Biochemist: Which surface of this viral histone-like protein does the 81-residue minibinder cover?

The target sequence is MNSLVKREVNIAITPHIELIKQLLIDSLEVVKHRASTSKASHYHFLRDNAIYYRVMRATGHTAALKQIVSNDFYSKTGIEVLALYDKEQRMFKDFPTIDDRNNVITKYDFSNKHHIISNRNIRILIITDEIGTSRVEETWNMIAHNIERLFTVELVVFLG

The starting binder is MEAELRKRGERIDRLAKEFRAEKTQENKNAASMALIDFFDFVVDNALPWADESEENEEIVEEFKSKYRKLGREIADMRPQN

Computed backbone of the complex, before any changes:
């Protein structure tokens, strides 16, 4: 048995949030360059270049998510992000008002209410940590089924 | 089918040209809507037709590739007002 006292890893949340934001910005530029010479299908390109950002829990993923889906992030970068939740319960907890939910969507609405994404130039699709690692293949299948409507998406990021 | 894809593509081309000439949010939205309508048409109509033959698939893929690239170019452009 591990007799260790619970250790709080003192990760400064603001630098970690800025790291995630910069990761998205830089990675989008890299994949845009790769796309210019790639012969892969859109689906395979997204899958081959997807980022799986693996960090310990309690590192500010929700706080980072709130910033990267915000109007402020879009205003500063020009990058429109859509974040995918599995279920409404966690999504409503993280984004409690309807005005906060412009850039977050459940998998069900994503697959069944196409008009929600139709007026969007989404560049980055975020798969939130609420969608567990056991659901990664299911998520890729859902992306494949919707790939034509994701024509502006160049980067998929699994956050968590 | 090919004539319909061309017709829809030409509408996108006109709206993209209008957005490049006058970079308003309204013009960006109009071009983006035409692109969305195009890819909805692809999903609902062109993909079944593409499955019928290799020649049809090649035609659809050429249109998809062209307008995916144009859509990404439009997405990169920021309105000036």
């Amino acid at each position: 048995m591990n007799s260790l006292v619970k250790r709080e890893v003192n990760i400064a949340i603001t630098p970690h949030i800025e790291l995630i934001k910069q990761l998205l910005i830089d990675s989008l530029e890299v994949v845009k360059h790769r796309a210019s010479t790639s012969k892969a299908s859109h689906y395979h390109f997204l899958r081959d270049n997807a980022i799986y950002y693996r960090v310990m829990r309690a590192t500010g993923h929700t706080a980072a998510l709130k910033q990267i889906v915000s109007n402020d992030f879009y205003s500063k970068t020009g990058i429109e992000v859509l974040a995918l939740y599995d279920k409404e319960q966690r999504m409503f907890k993280d984004f409690p008002t309807i005005d906060d939910r412009n850039n977050v969507i459940t998998k069900y609405d994503f697959s069944n209410k196409h008009h929600i994404i139709s007026n969007r130039n989404i560049r980055i699709l975020i798969i939130t940590d609420e969608i567990g690692t056991s659901r990664v293949e299911e998520t890729w299948n859902m992306i494949a089924h919707n790939i034509e409507r994701l024509f502006t998406v160049e980067l998929v990021v699994f956050l968590g | 089918m090919e004539a319909e894809l061309r017709k829809r593509g030409e509408r996108i081309d006109r709206l993209a040209k209008e957005f490049r000439a006058e970079k308003t949010q309204e013009n960006k939205n109009a071009a983006s809507m035409a692109l969305i309508d195009f890819f909805d048409f692809v999903v609902d109509n062109a993909l079944p037709w593409a499955d019928e033959s290799e020649e049809n698939e090649e035609i659809v893929e050429e249109f998809k590739s062209k307008y995916r690239k144009l859509g990404r170019e439009i997405a990169d452009m920021r309105p000036q007002n």

Structural biologist: It covers a patch of helices and loops around target F151. Binder helix 2 meets target S118, N119, N121, E148 and R149, while helix 3 reaches target H42, R123 and E154. Every structure and outcome here is computed rather than measured. We compare each variant with the reference, the best design so far.

Biochemist: Is the variant with L47N and K64I a poorer binder than the starting design?

Structural biologist: Yes, it is predicted to be far poorer, with no reliable placement on the target. Binder K64 packs against target E148 and forms a salt bridge that isoleucine cannot make, while L47 only grazes E148. Losing the charge may matter, but the two substitutions are not separated.

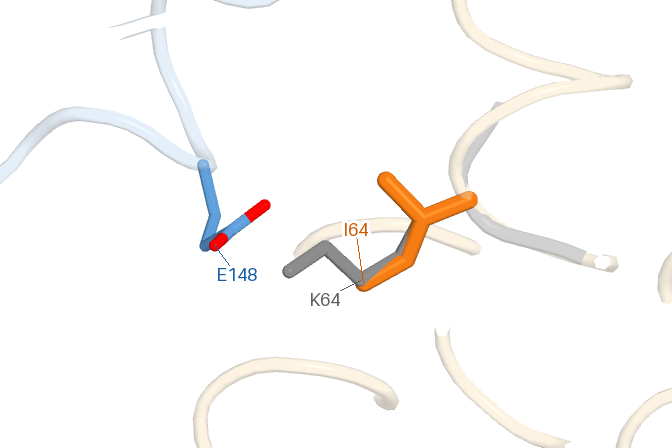
K64I near target E148, overlaid on the reference pose, with the old side chain gray, the new one orange and the target blue. These views use one predicted model apiece and draw its polar contacts as dashes; the text goes by what most predictions agree on, which may be fewer bonds.

Biochemist: What do D40M and D44F do to affinity?

Structural biologist: They sharply reduce predicted affinity. Both binder aspartates form salt bridges with target R149, and with hydrophobic replacements no convincing complex emerges. That arginine probably needs a polar partner.

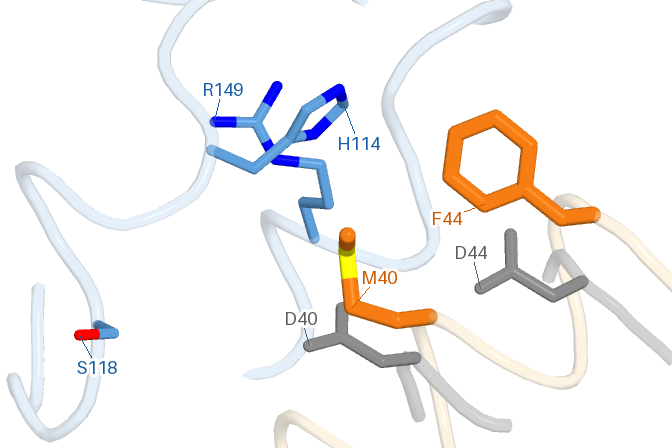
D40M and D44F with target H114, S118 and R149.

Biochemist: Do S32T and M33H reduce affinity?

Structural biologist: No, modelled affinity increases, and this becomes the reference. Binder T32 keeps serine's hydrogen bond to target N121 and adds packing against N119, R120 and N121. Binder H33 rests on N119, as methionine does. Threonine's extra methyl may improve the fit, though the gain belongs to the pair.

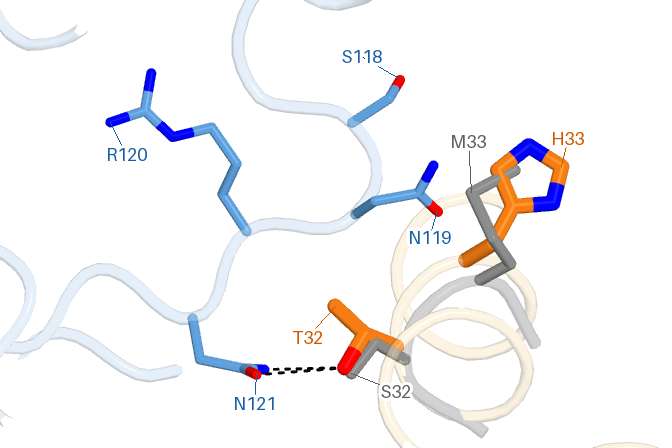
S32T and M33H with target S118, N119, R120 and N121.

Biochemist: Is the F39W variant a poorer binder than the reference?

Structural biologist: Yes, far poorer in the prediction. Binder F39 lies against target E148 and F151, whereas the tryptophan variant has no dependable pose. The larger ring may not suit that space.

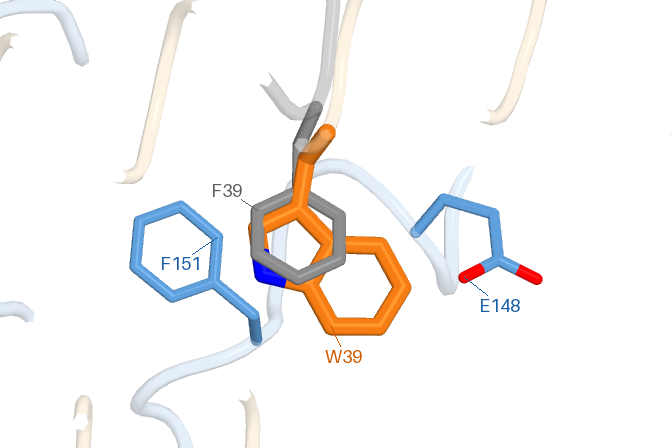
F39W with target E148 and F151.

Biochemist: What does T32M do to affinity?

Structural biologist: It lowers computed affinity, so T32 stays. Methionine touches target N121 and F151 but gives up the N121 hydrogen bond and the packing on N119 and R120. Binder H33 also loses contact with N119. This polar stretch seems to prefer a side chain that can hydrogen bond.

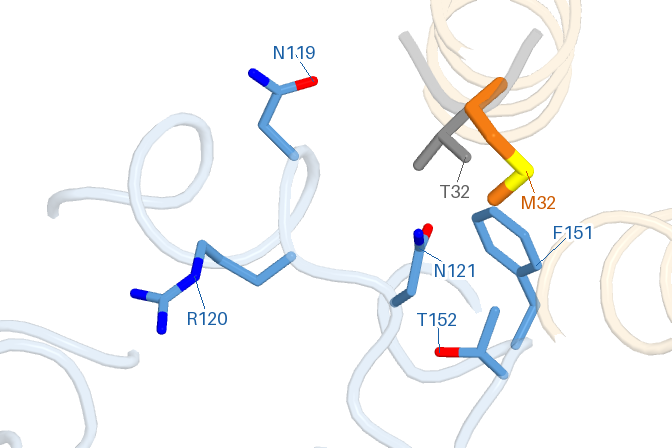
T32M with target N119, R120, N121 and F151.

Biochemist: Does D40N weaken binding?

Structural biologist: No, predicted affinity holds about steady, and the reference keeps D40. A hydrogen bond to target R149 replaces the salt bridge, suggesting that a neutral polar partner suffices here. Binder H33 and R72 lose some contacts without evident cost.

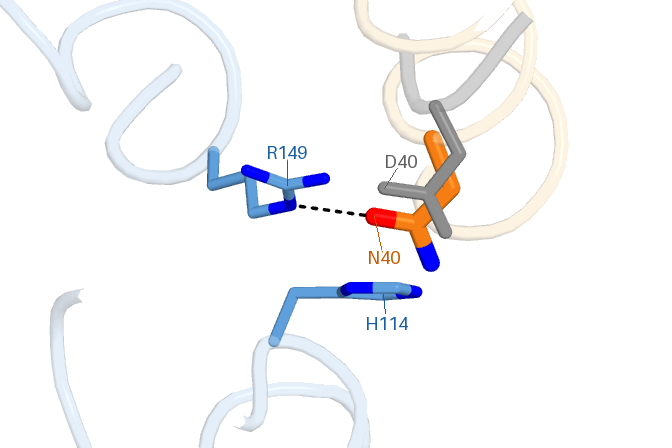
D40N with target H114 and R149.

Biochemist: Is the R72I variant a poorer binder?

Structural biologist: No, it is predicted to bind better and becomes the reference. Binder R72, on helix 3, hydrogen bonds to target H42 and the F151 backbone and forms a salt bridge with E154. Isoleucine simply packs against T152 and E154, and binder D76 now sits near the like-charged E154. Compact packing may help, but the contacts do not readily explain the gain.

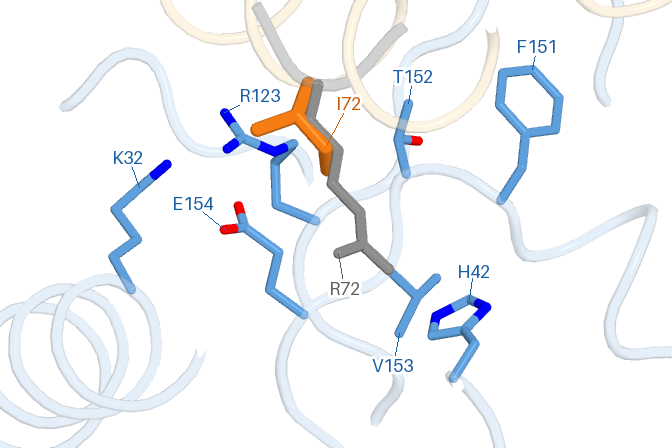
R72I with target H42, F151, T152 and E154.

Biochemist: How do D40E and V42K affect affinity?

Structural biologist: Predicted affinity falls steeply, and the binder's placement becomes uncertain. Glutamate keeps the charge that pairs binder D40 with target R149 but lengthens its reach. Lysine puts a long, charged chain where binder V42 hardly meets target E148. Either could be responsible.

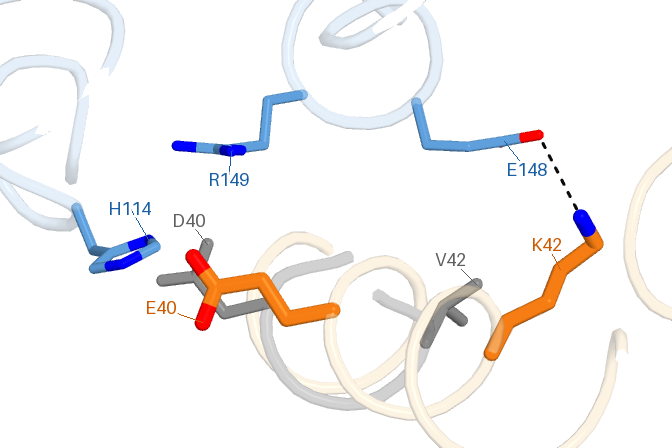
D40E and V42K with target H114, E148 and R149.

Biochemist: With I72 in place, does F39W reduce affinity?

Structural biologist: Yes, modelled affinity decreases. Tryptophan contacts target E148 and F151, as phenylalanine does, and binder L47 gains packing on E148. Those contacts do not account for the decline, though a poorer fit of the ring might.

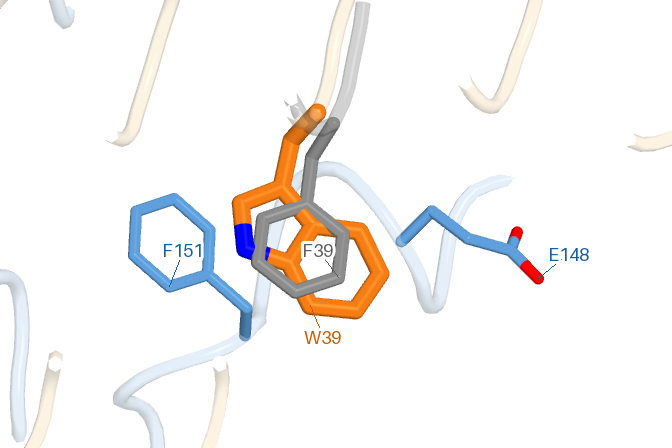
F39W in the I72 background, with target E148 and F151.

Biochemist: Does the R68Q variant bind less well than the reference?

Structural biologist: Yes, it is expected to bind far less well. Glutamine preserves binder R68's packing on target H42 and F151 and its hydrogen bond to the F151 backbone, but not the one to H42. Binder T32 also loses packing on target N119 and R120. Arginine's long chain and branched tip may be needed to bridge both partners.

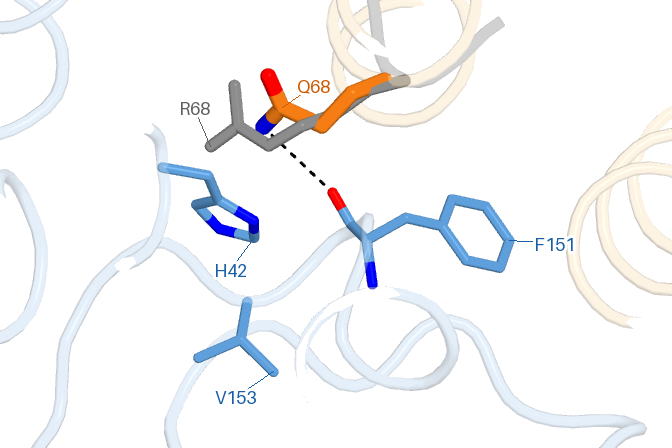
R68Q with target H42, F151 and V153.

Biochemist: What does R68S do to affinity?

Structural biologist: It greatly reduces computed affinity, leaving no credible bound arrangement. Serine is probably too short to reach target H42 and F151.

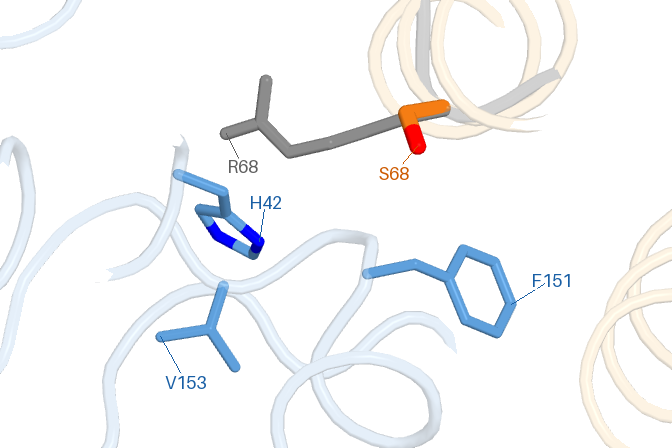
R68S overlaid on the reference pose, with target H42, F151 and V153.

Biochemist: Do I72P and R78Y reduce affinity?

Structural biologist: Yes, predicted affinity drops a long way, with no trustworthy pose. Binder I72 lies against target T152 and E154, while binder R78, in a loop, touches target G78 and hydrogen bonds to the target S75 backbone. Proline may disrupt helix 3, but the tyrosine could also contribute.

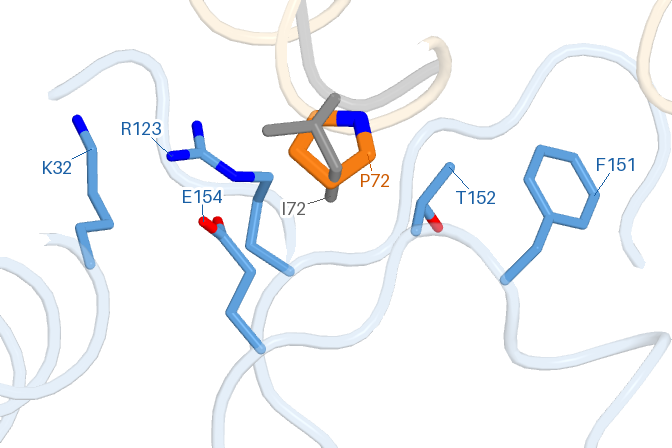
I72P with target R123, F151, T152 and E154.

Biochemist: Is the R68K variant a poorer binder?

Structural biologist: Yes, much poorer by prediction, and its position on the target is unresolved. Lysine keeps the positive charge, so charge alone seems insufficient. Arginine's flat guanidinium group probably supplies the packing and hydrogen bond geometry that suit target H42 and F151.

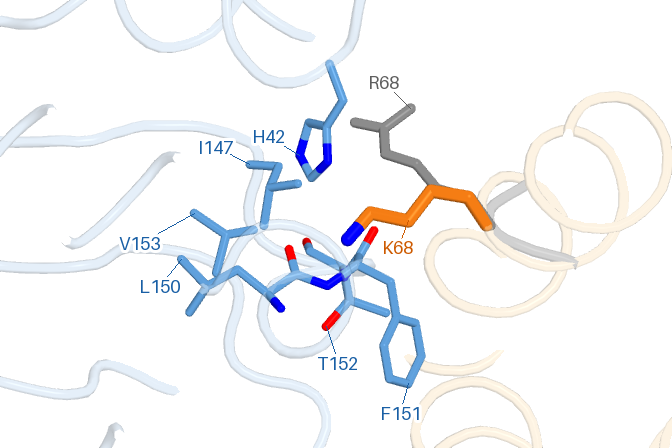
R68K overlaid on the reference pose, with target H42, F151 and their neighbours.

Biochemist: What does T32K in the binder do to affinity?

Structural biologist: It raises predicted affinity and is carried forward. Lysine keeps the hydrogen bond to target N121, adds others to the backbones of S118 and R120, and packs against N119 and F151. Its amine and long hydrocarbon stem plausibly serve both the polar and the aromatic surface, whereas methionine reaches F151 without the hydrogen bonds. That apparently outweighs losing binder H33's hydrogen bond to target N119 and binder A75's packing on target R123.

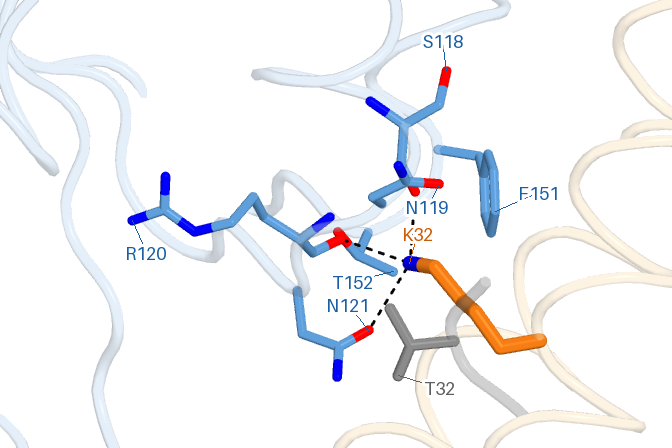
T32K with target S118, N119, R120, N121 and F151.

Biochemist: Does N29D reduce affinity?

Structural biologist: No, modelled affinity is about the same, and N29 stays. Neither residue at this helix 2 position makes a consistent target contact, which probably explains the indifference.

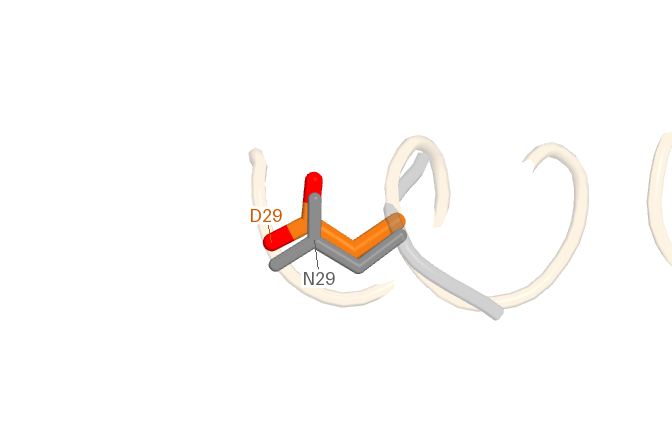
N29D, with no target residue near enough to draw.

Biochemist: With binder K32 present, is the F39W variant a poorer binder?

Structural biologist: Yes, it is predicted to be far poorer. Tryptophan still meets target E148 and F151, and binder L47 again gains contact with E148. But binder K32 loses its hydrogen bonds to target S118, R120 and N121, bonding to the N119 backbone instead. The bulkier ring may shift how helix 2 sits.

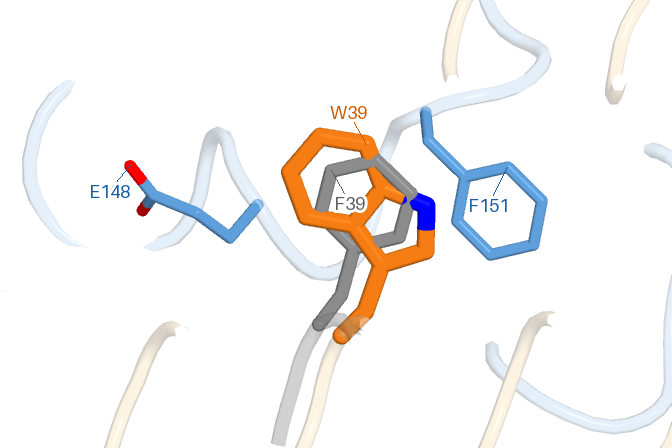
F39W in the binder K32 background, with target E148 and F151.

Biochemist: What do L35M and F39Y do to affinity?

Structural biologist: They reduce computed affinity severely. Both new side chains still touch target F151, and tyrosine also meets E148, but binder K32 and I36 lose their packing on F151. The pair seems to disturb the cluster around that ring, though neither substitution can be singled out.

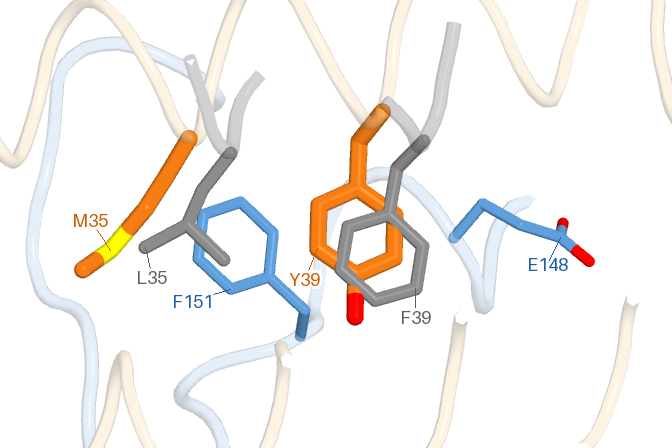
L35M and F39Y with target E148 and F151.

Biochemist: Which design is best overall?

Structural biologist: The one carrying S32K, M33H and R72I relative to the start. It is predicted to bind far better than the starting design, with a confidently modelled interface.

Its sequence is MEAELRKRGERIDRLAKEFRAEKTQENKNAAKHALIDFFDFVVDNALPWADESEENEEIVEEFKSKYRKLGIEIADMRPQN

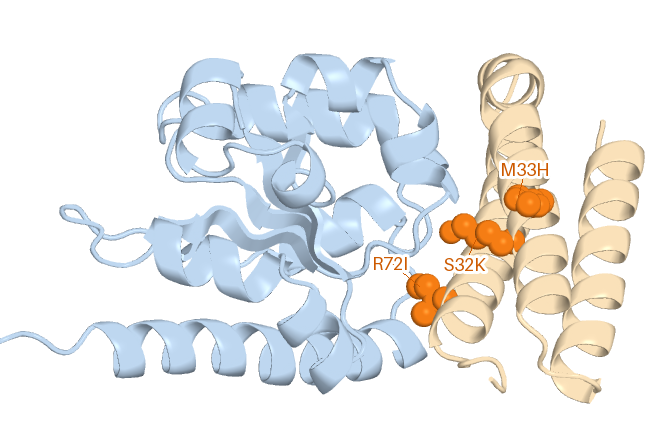
The final complex, with the target pale blue, the binder pale orange and the side chains changed by S32K, M33H and R72I as orange spheres.

Biochemist: So what does this target want from a binder?

Structural biologist: The predictions favor close packing around target F151 by binder L35, I36, F39 and R68, with that arginine also reaching target H42. At binder position 32 they favor lysine, which touches the same ring while hydrogen bonding to the target stretch from S118 to N121. At position 72, isoleucine against target T152 and E154 is preferred to arginine. Binder H33 comes along without a demonstrated benefit of its own.

Around this core, salt bridges join binder D40 to target R149, binder K64 to target E148, and binder D76 to target K32 and R123, although asparagine serves about as well at position 40.

Judging only from paired substitutions, the predictions discourage hydrophobic replacements for the binder's charged partners of E148 and R149, and proline in helix 3. More directly, they favor avoiding methionine at binder position 32, tryptophan at 39, and glutamine, serine or even lysine in place of R68.